# Mutating a minibinder against MraZ

The target is the transcriptional regulator MraZ.

Target sequence: MERFLGRHPKKIDAKGRVSIPAPFRAVLAHDGFEGLFCVRALWEPAVEAGGNALIAQIDAAVSGYDGFSPEHLHLAATLMGAGDTLSIDGEGRIVVPDWIREAAGITDEIVFVGLGQKFQFWAPEAFKAFEAKARAAAAELLARGREVRT

Starting binder: SAEERIREELRKLRLGQEYIASTFAHGILWEAANDPDFSEEKLRERLDEMERLLRLLAESTARRIAAIIAEARQ

The predicted pose of the binder on its target:
Amino acid sequence: MERFLGRHPKKIDAKGRVSIPAPFRAVLAHDGFEGLFCVRALWEPAVEAGGNALIAQIDAAVSGYDGFSPEHLHLAATLMGAGDTLSIDGEGRIVVPDWIREAAGITDEIVFVGLGQKFQFWAPEAFKAFEAKARAAAAELLARGREVRT
Amino acid sequence: SAEERIREELRKLRLGQEYIASTFAHGILWEAANDPDFSEEKLRERLDEMERLLRLLAESTARRIAAIIAEARQ
């Protein structure tokens, strides 16, 4: 019950708002974070989102490094400094800011993709293309990994 | 109690490692699917980077647990 699961396409309305899927709202309600924390994904054209559980994961991941190390500075600056908290209105909607549209290439629809303790925002066609290629890429990586390790 | 603090440190370790592993897994799959220059060398570099980050987190956690035990023995 406390996991973000599944893929939920939602259309952005004329006021630039999108409904958070009801199962994700239930997880957020149990989480207790006020609003929705959002940060750019590091590589994929997506935005990561969640509540206290996501923030705790990021805090835990950053805490393992020397504060002056390149790894710490890069990770902290990228993840902590670039995060934003969106308000969720009484109808369970968020206003989609321009930086999310730009980061994920979103125009009129968002696919909410559950990843357990967090979820991601994707443009529908970017997610469909990625999903189609990911199975083939995983098989190729496994074949190459076995060759390299021998 | 010291036991509760140790359990919280282990919980935080799990959370951090899950984030690191998930982030690298998705990123590697994205690069493999979309970067025509993605290679076995790039894959090894990503896996080495992930392994380094996971190890440093575990080492930091171990130091914090050792400190908790030392305080409890005073």

All structures and outcomes here are computed predictions, not measurements.

## Design 1: Y19D

Y19, on the binder's first helix, hydrogen-bonds to target E48 and rests against Q57, I58, A61 and L79. Replacing it with aspartate is predicted to be very harmful, and the binder no longer docks reliably. Aspartate probably fails to fill this largely nonpolar site, and it brings a negative charge toward target E48. The starting sequence remains the template.

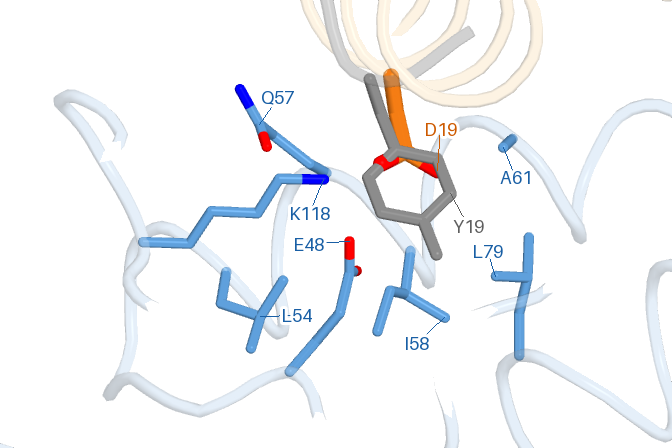
Y19D beside target E48, Q57, I58, A61 and L79, with the old side chain gray, the new one orange and the target's residues blue. The close-ups each come from a single predicted structure, whose polar contacts are dashed; the text counts only contacts that most of the models share.

## Design 2: S39W

S39 sits in the loop between the binder's helices and makes no lasting contact with MraZ. Tryptophan here is predicted to be harmless but no improvement. It finds no regular partner either, so its bulk seems to go unused. The template keeps serine.

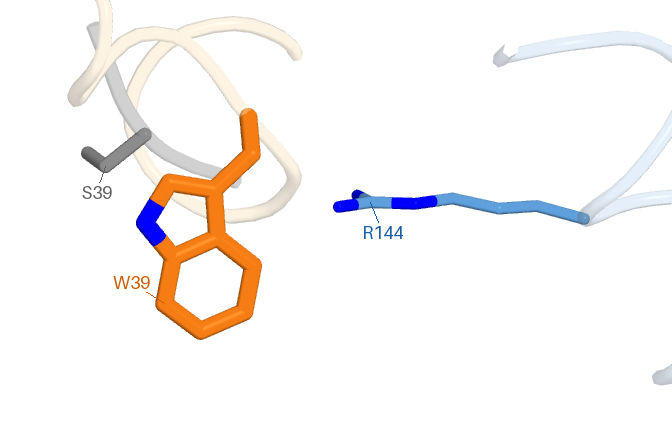
S39W, shown with target R144.

## Design 3: S22R

Binder S22, in helix 1, only grazes target K118. The switch to arginine comes out as harmful in the prediction and is dropped. No dependable binding mode emerges, possibly because a long, positive side chain is unwelcome next to a lysine.

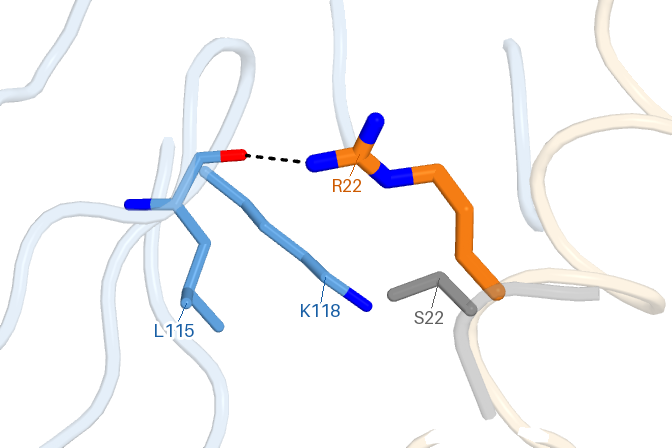
S22R near target L115 and K118.

## Design 4: G16M + S39L

G16 in helix 1 lies just within reach of target Q57, A60 and A61, while S39 is the uninvolved loop residue. Together the mutations are predicted to be severely harmful, leaving the binder's placement uncertain. Since position 39 tolerated tryptophan, the likelier culprit is methionine crowding the spot where the helices meet, although it is not tested alone.

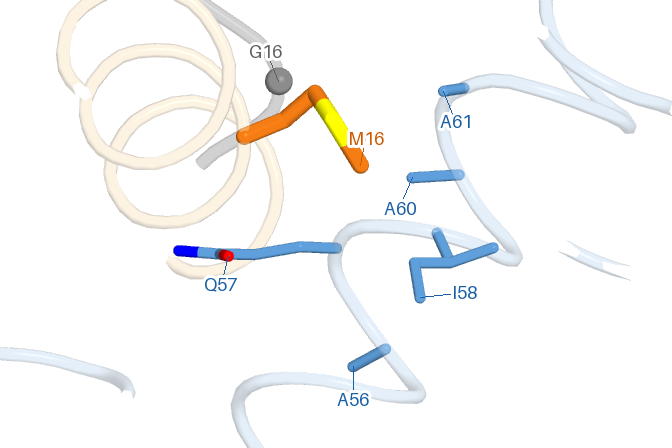
G16M facing target Q57, A60 and A61.

## Design 5: S22F + L29F

Both positions are on helix 1, where S22 skims target K118 and L29 leans on F130 and A138. The model rates the pair as very harmful and cannot settle on a complex. Either new ring could be too bulky for its site, and this design cannot separate them.

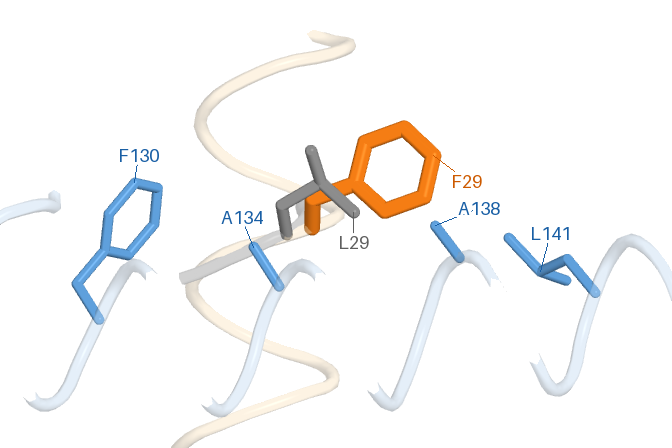
L29F among target F130, A134, A138 and L141.

## Design 6: E9A + H26S

E9, early in helix 1, has no persistent partner on MraZ, whereas H26 lies against target L115. This combination is predicted to be helpful and becomes the template.

A9 stays out of the interface, and S26 lightly touches target E44. Elsewhere, binder L29 gains target A134, and binder L57 gains G64 and Y65. Removing the histidine ring may let the helices seat differently, or alanine may favor the helical fold. Neither mutation can claim the gain alone.

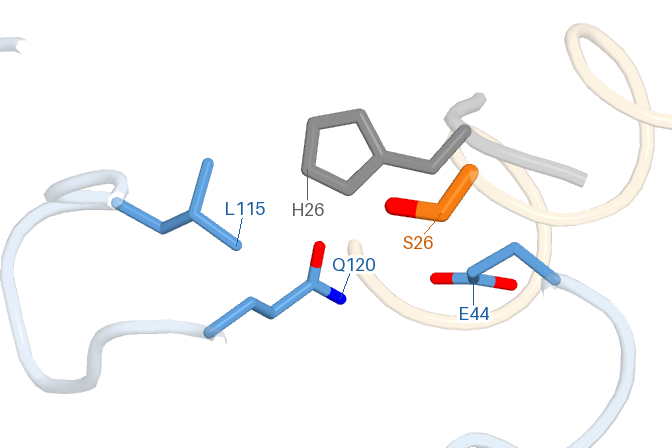
H26S with target E44, L115 and Q120.

## Design 7: F24Y

F24 in helix 1 rests against target W43. Adding a hydroxyl to its ring is helpful, according to the prediction, so Y24 joins the template. Tyrosine keeps the W43 contact, while binder L29 trades target F130 and A134 for A138. The hydroxyl may suit a partly exposed position, but the contacts do not really explain the improvement.

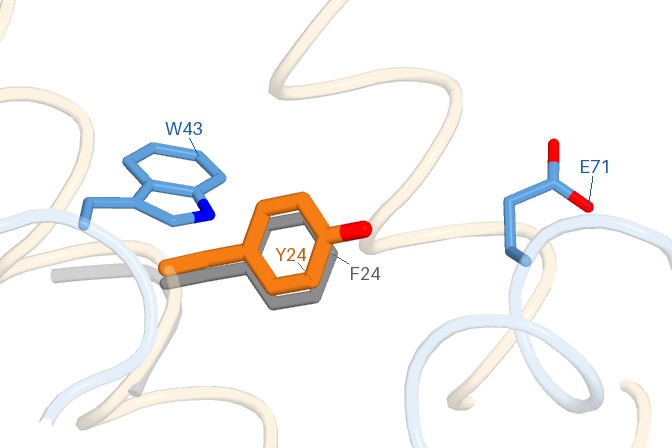
F24Y next to target W43 and E71.

## Design 8: E18D + A32G

In this template both helix 1 residues are peripheral: E18 brushes target Q57 and Q117, and A32 brushes A137 and L141. Shortening both is predicted to be harmful, and neither change is kept.

D18 reaches only Q57, and G32 loses touch with MraZ. Binder S26 loses a hydrogen bond it had formed to target E44, binder L29 leaves A138, and binder S60 shifts its hydrogen bond from the backbone of target D66 to that of G64. Aspartate and glycine are both poor helix formers, which may loosen helix 1.

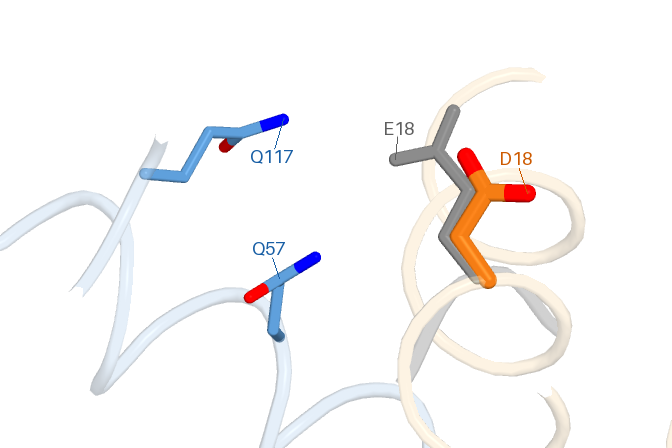
E18D near target Q57 and Q117.

## Design 9: W30V + R52N

W30 in helix 1 nestles among target W43, E44, P45 and F130, and R52 in helix 2 forms a salt bridge with E71. The predicted effect of replacing both is very harmful.

V30 retains W43, E44 and F130 but misses P45, and N52 makes a hydrogen bond to E71 in place of the salt bridge. Most partners survive, yet a smaller buried surface and a lost charge pair could each be costly. The template stands.

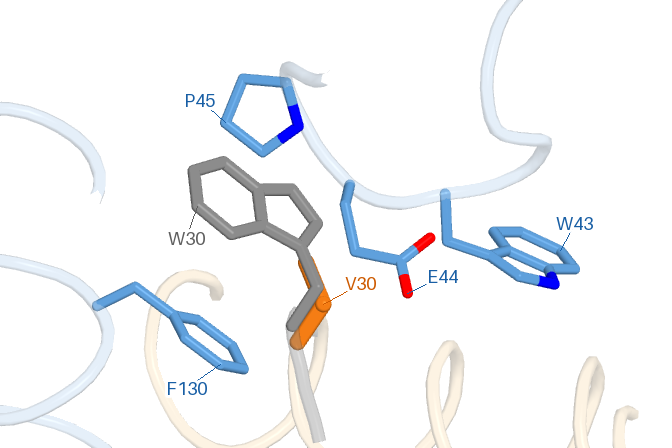
V30 replacing W30 amid target W43, E44, P45 and F130.

## Design 10: A33K + L57I

A33, toward the end of helix 1, sits against target K133, and L57 in helix 2 covers G64 and Y65. These mutations are predicted to be strongly harmful, with no trustworthy docked structure. The new lysine may be repelled by target K133, and isoleucine's branch near the backbone may fit poorly where leucine lay.

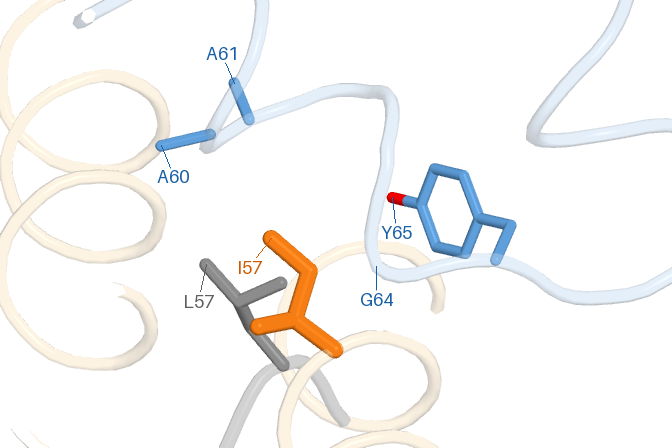
L57I opposite target G64 and Y65.

## Design 11: W30V + A33E

Here the mutations affect W30, in its site around target W43 and F130, and A33, beside target K133. Again the prediction is very harmful, and this time the valine variant has no reliable placement. Glutamate might in principle pair with K133, but it offers no rescue. Valine at 30 is common to designs 9 and 11, which casts suspicion on losing the tryptophan.

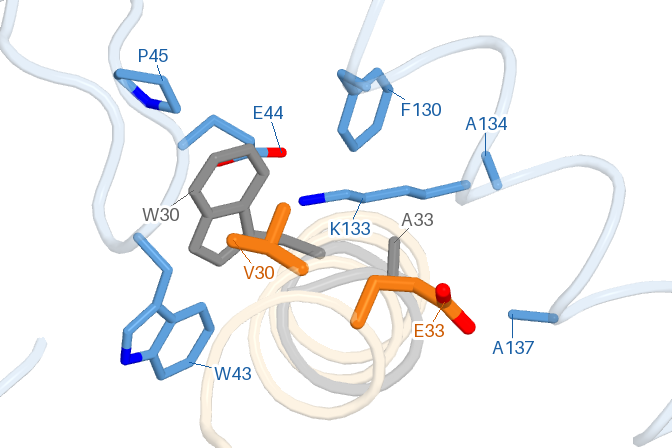
W30V + A33E with target W43, P45, F130 and K133.

## Design 12: L15V + W30Y

L15 in helix 1 contacts target A56 and Q57, and W30 still lies among W43, E44, P45 and F130. The pair is predicted to be harmful, though less so than the W30V combinations, and is set aside.

Y30 keeps all of tryptophan's partners, V15 loses A56, and binder S60 gives up its hydrogen bonds to target D66. An aromatic ring may be a partial substitute at 30, but the accompanying mutations differ, so that comparison is loose.

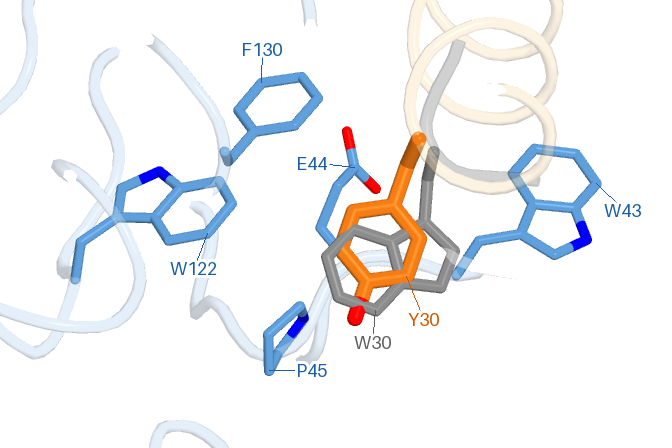
W30Y surrounded by target W43, E44, P45, W122 and F130.

## Design 13: K12R + S26M

On helix 1, K12 just reaches target A60, and S26 hydrogen-bonds to target E44. The model predicts this pair to be helpful, making it the new template.

R12 forms a salt bridge with target D59 and lies against A60. M26 exchanges the hydrogen bond for close contact with target E44, L115 and F130. Binder Y19 also picks up target L54, L29 regains F130, and W30 adds W122. Arginine's reach suits the acidic partner, and flexible methionine may fill space that serine leaves empty and a rigid histidine fits less well. How the credit divides is unknown.

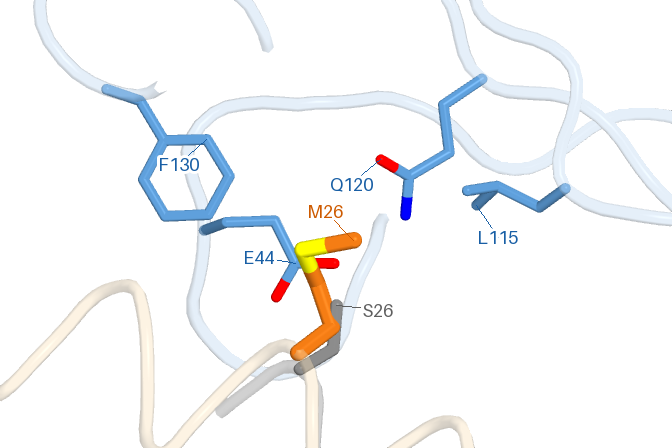
S26M with target E44, L115, Q120 and F130.

## Design 14: R12Y + G16F

R12 now pairs with target D59 and touches A60, while G16 sits a helical turn away, close to target Q57, A60 and A61. Aromatics at both positions are predicted to be very harmful, and the docking becomes unreliable. Tyrosine cannot make the salt bridge, and phenylalanine, like methionine earlier, probably has no room at 16.

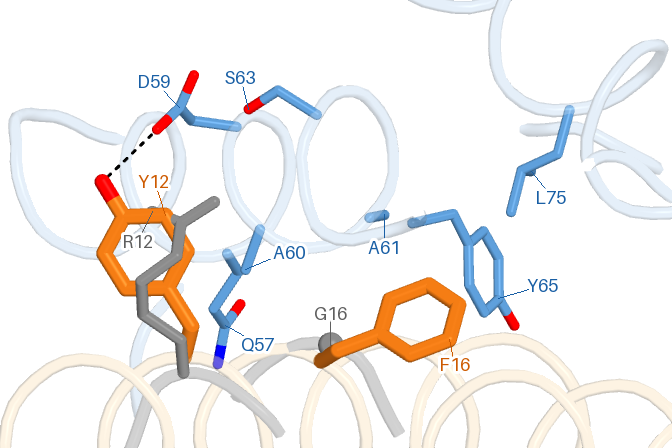
R12Y + G16F facing target Q57, D59, A60 and A61.

## Design 15: E18T + E49V

E18 makes glancing contact with target Q57 and Q117, and E49 in helix 2 lies against target E71. The predicted result is harmless, with no real gain, so the template is unchanged.

T18 still grazes Q57, and V49 still meets E71. Binder L15, Y19 and L53 lose side-chain contact with target A56, L54 and Y65, respectively. Neither glutamate looks essential, although small gains and losses could be canceling out.

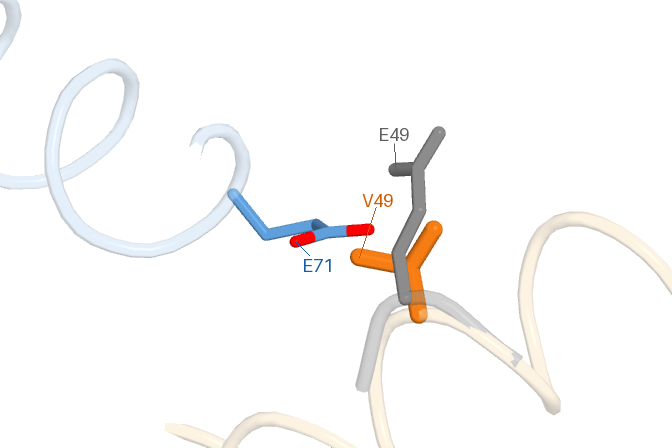
E49V beside target E71.

## Design 16: G16P + W30R

G16 faces the target helix bearing A60 and A61, and W30 is enclosed by target W43, E44, P45, W122 and F130. This pairing is predicted to be severely harmful, and no convincing complex forms. Proline is likely to distort helix 1, while arginine puts a charge into a site rich in rings.

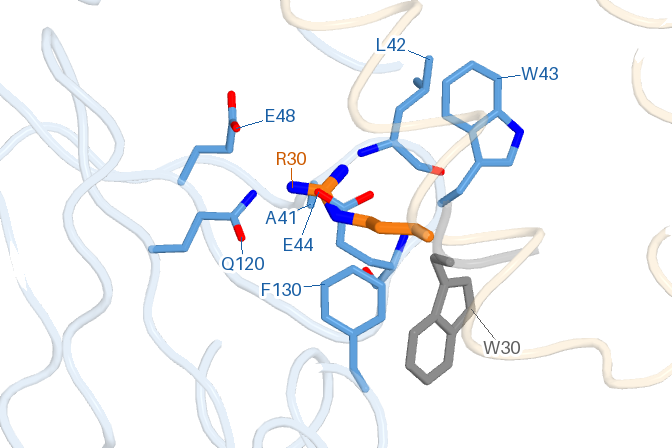
W30R laid onto the template's pose, with target W43, E44, E48 and F130.

## Design 17: R63M

R63 in helix 2 makes a salt bridge with target D66. Methionine in its place is predicted to be harmful, so arginine stays. M63 has no lasting contact with MraZ, and binder S60 moves its backbone-directed hydrogen bond from target D66 to G64. As a single mutation, this is good evidence that the charge pair contributes to modelled binding.

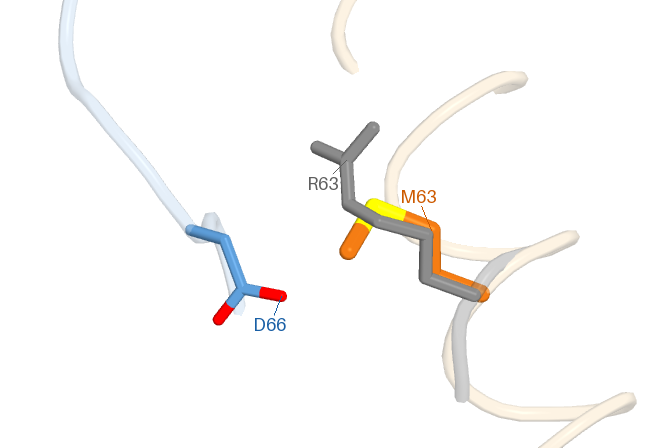
R63M alongside target D66.

## Design 18: W30K + L53Y

W30 occupies its aromatic site, while L53 in helix 2 touches target Y65, E71 and H72 and has a backbone hydrogen bond with Y65. Changing both is very harmful in the prediction, leaving the binding mode unresolved. Lysine lacks tryptophan's broad, flat surface, and tyrosine may be too large for the leucine's space.

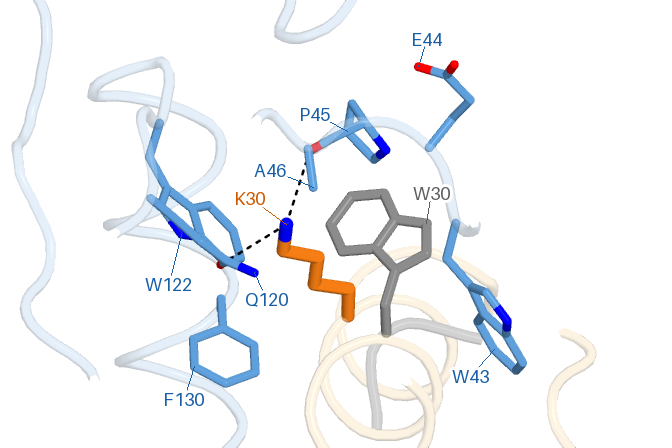
W30K among target W43, E44, P45, W122 and F130.

## Design 19: A33V + R63M

A33 abuts target K133, and R63 pairs with target D66. The combination is predicted to be harmful and is not adopted.

V33 keeps K133 and adds target F130, but M63 again disengages. Binder L15 and Y19 lose target A56 and L54, and binder L53 loses its hydrogen bond with Y65. R63M is unfavorable by itself, so it may explain the decline, and valine's extra contact does not make up for it.

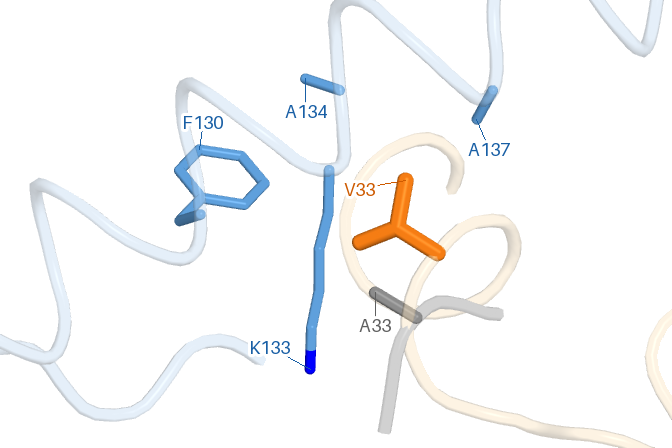
A33V with target F130, K133, A134 and A137.

## What MraZ wants from a binder

The best design is number 13, carrying E9A + K12R + F24Y + H26M relative to the start. It has a confidently modelled interface and is predicted to bind far better than the starting binder.

Final sequence: SAEERIREALRRLRLGQEYIASTYAMGILWEAANDPDFSEEKLRERLDEMERLLRLLAESTARRIAAIIAEARQ

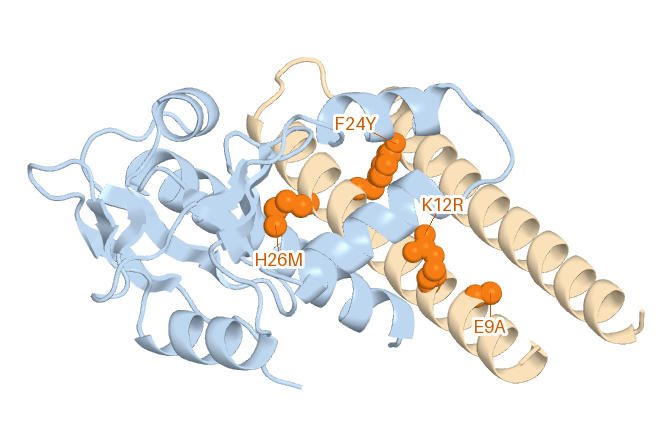
The final complex, with the target pale blue, the binder pale orange and side chains that differ from the start as orange spheres.

On binder helix 1, the predictions favor two aromatic anchors. Y19 combines nonpolar contact around target I58, A61 and L79 with a hydrogen bond to E48, and W30 fills the site around target W43, P45, W122 and F130. Every design replacing W30 fares worse, though each has a second mutation. Between the anchors, tyrosine is preferred to phenylalanine at 24, and methionine at 26 is favored together with R12.

On helix 2, binder L53, L56 and L57 gather around target Y65, and S60 hydrogen-bonds to D66. The modelled interface also favors arginines facing acids: binder R12 with target D59, R52 with E71, and R63 with D66, the last having the most direct support.

The predictions argue for keeping binder G16 and small residues at 22 and 33, though much of that evidence comes from paired mutations. They disfavor charges at either aromatic anchor, positive side chains opposite target K118 or K133, and helix-weakening substitutions in helix 1. Binder positions 18, 39 and 49 tolerate some change but show no predicted gain.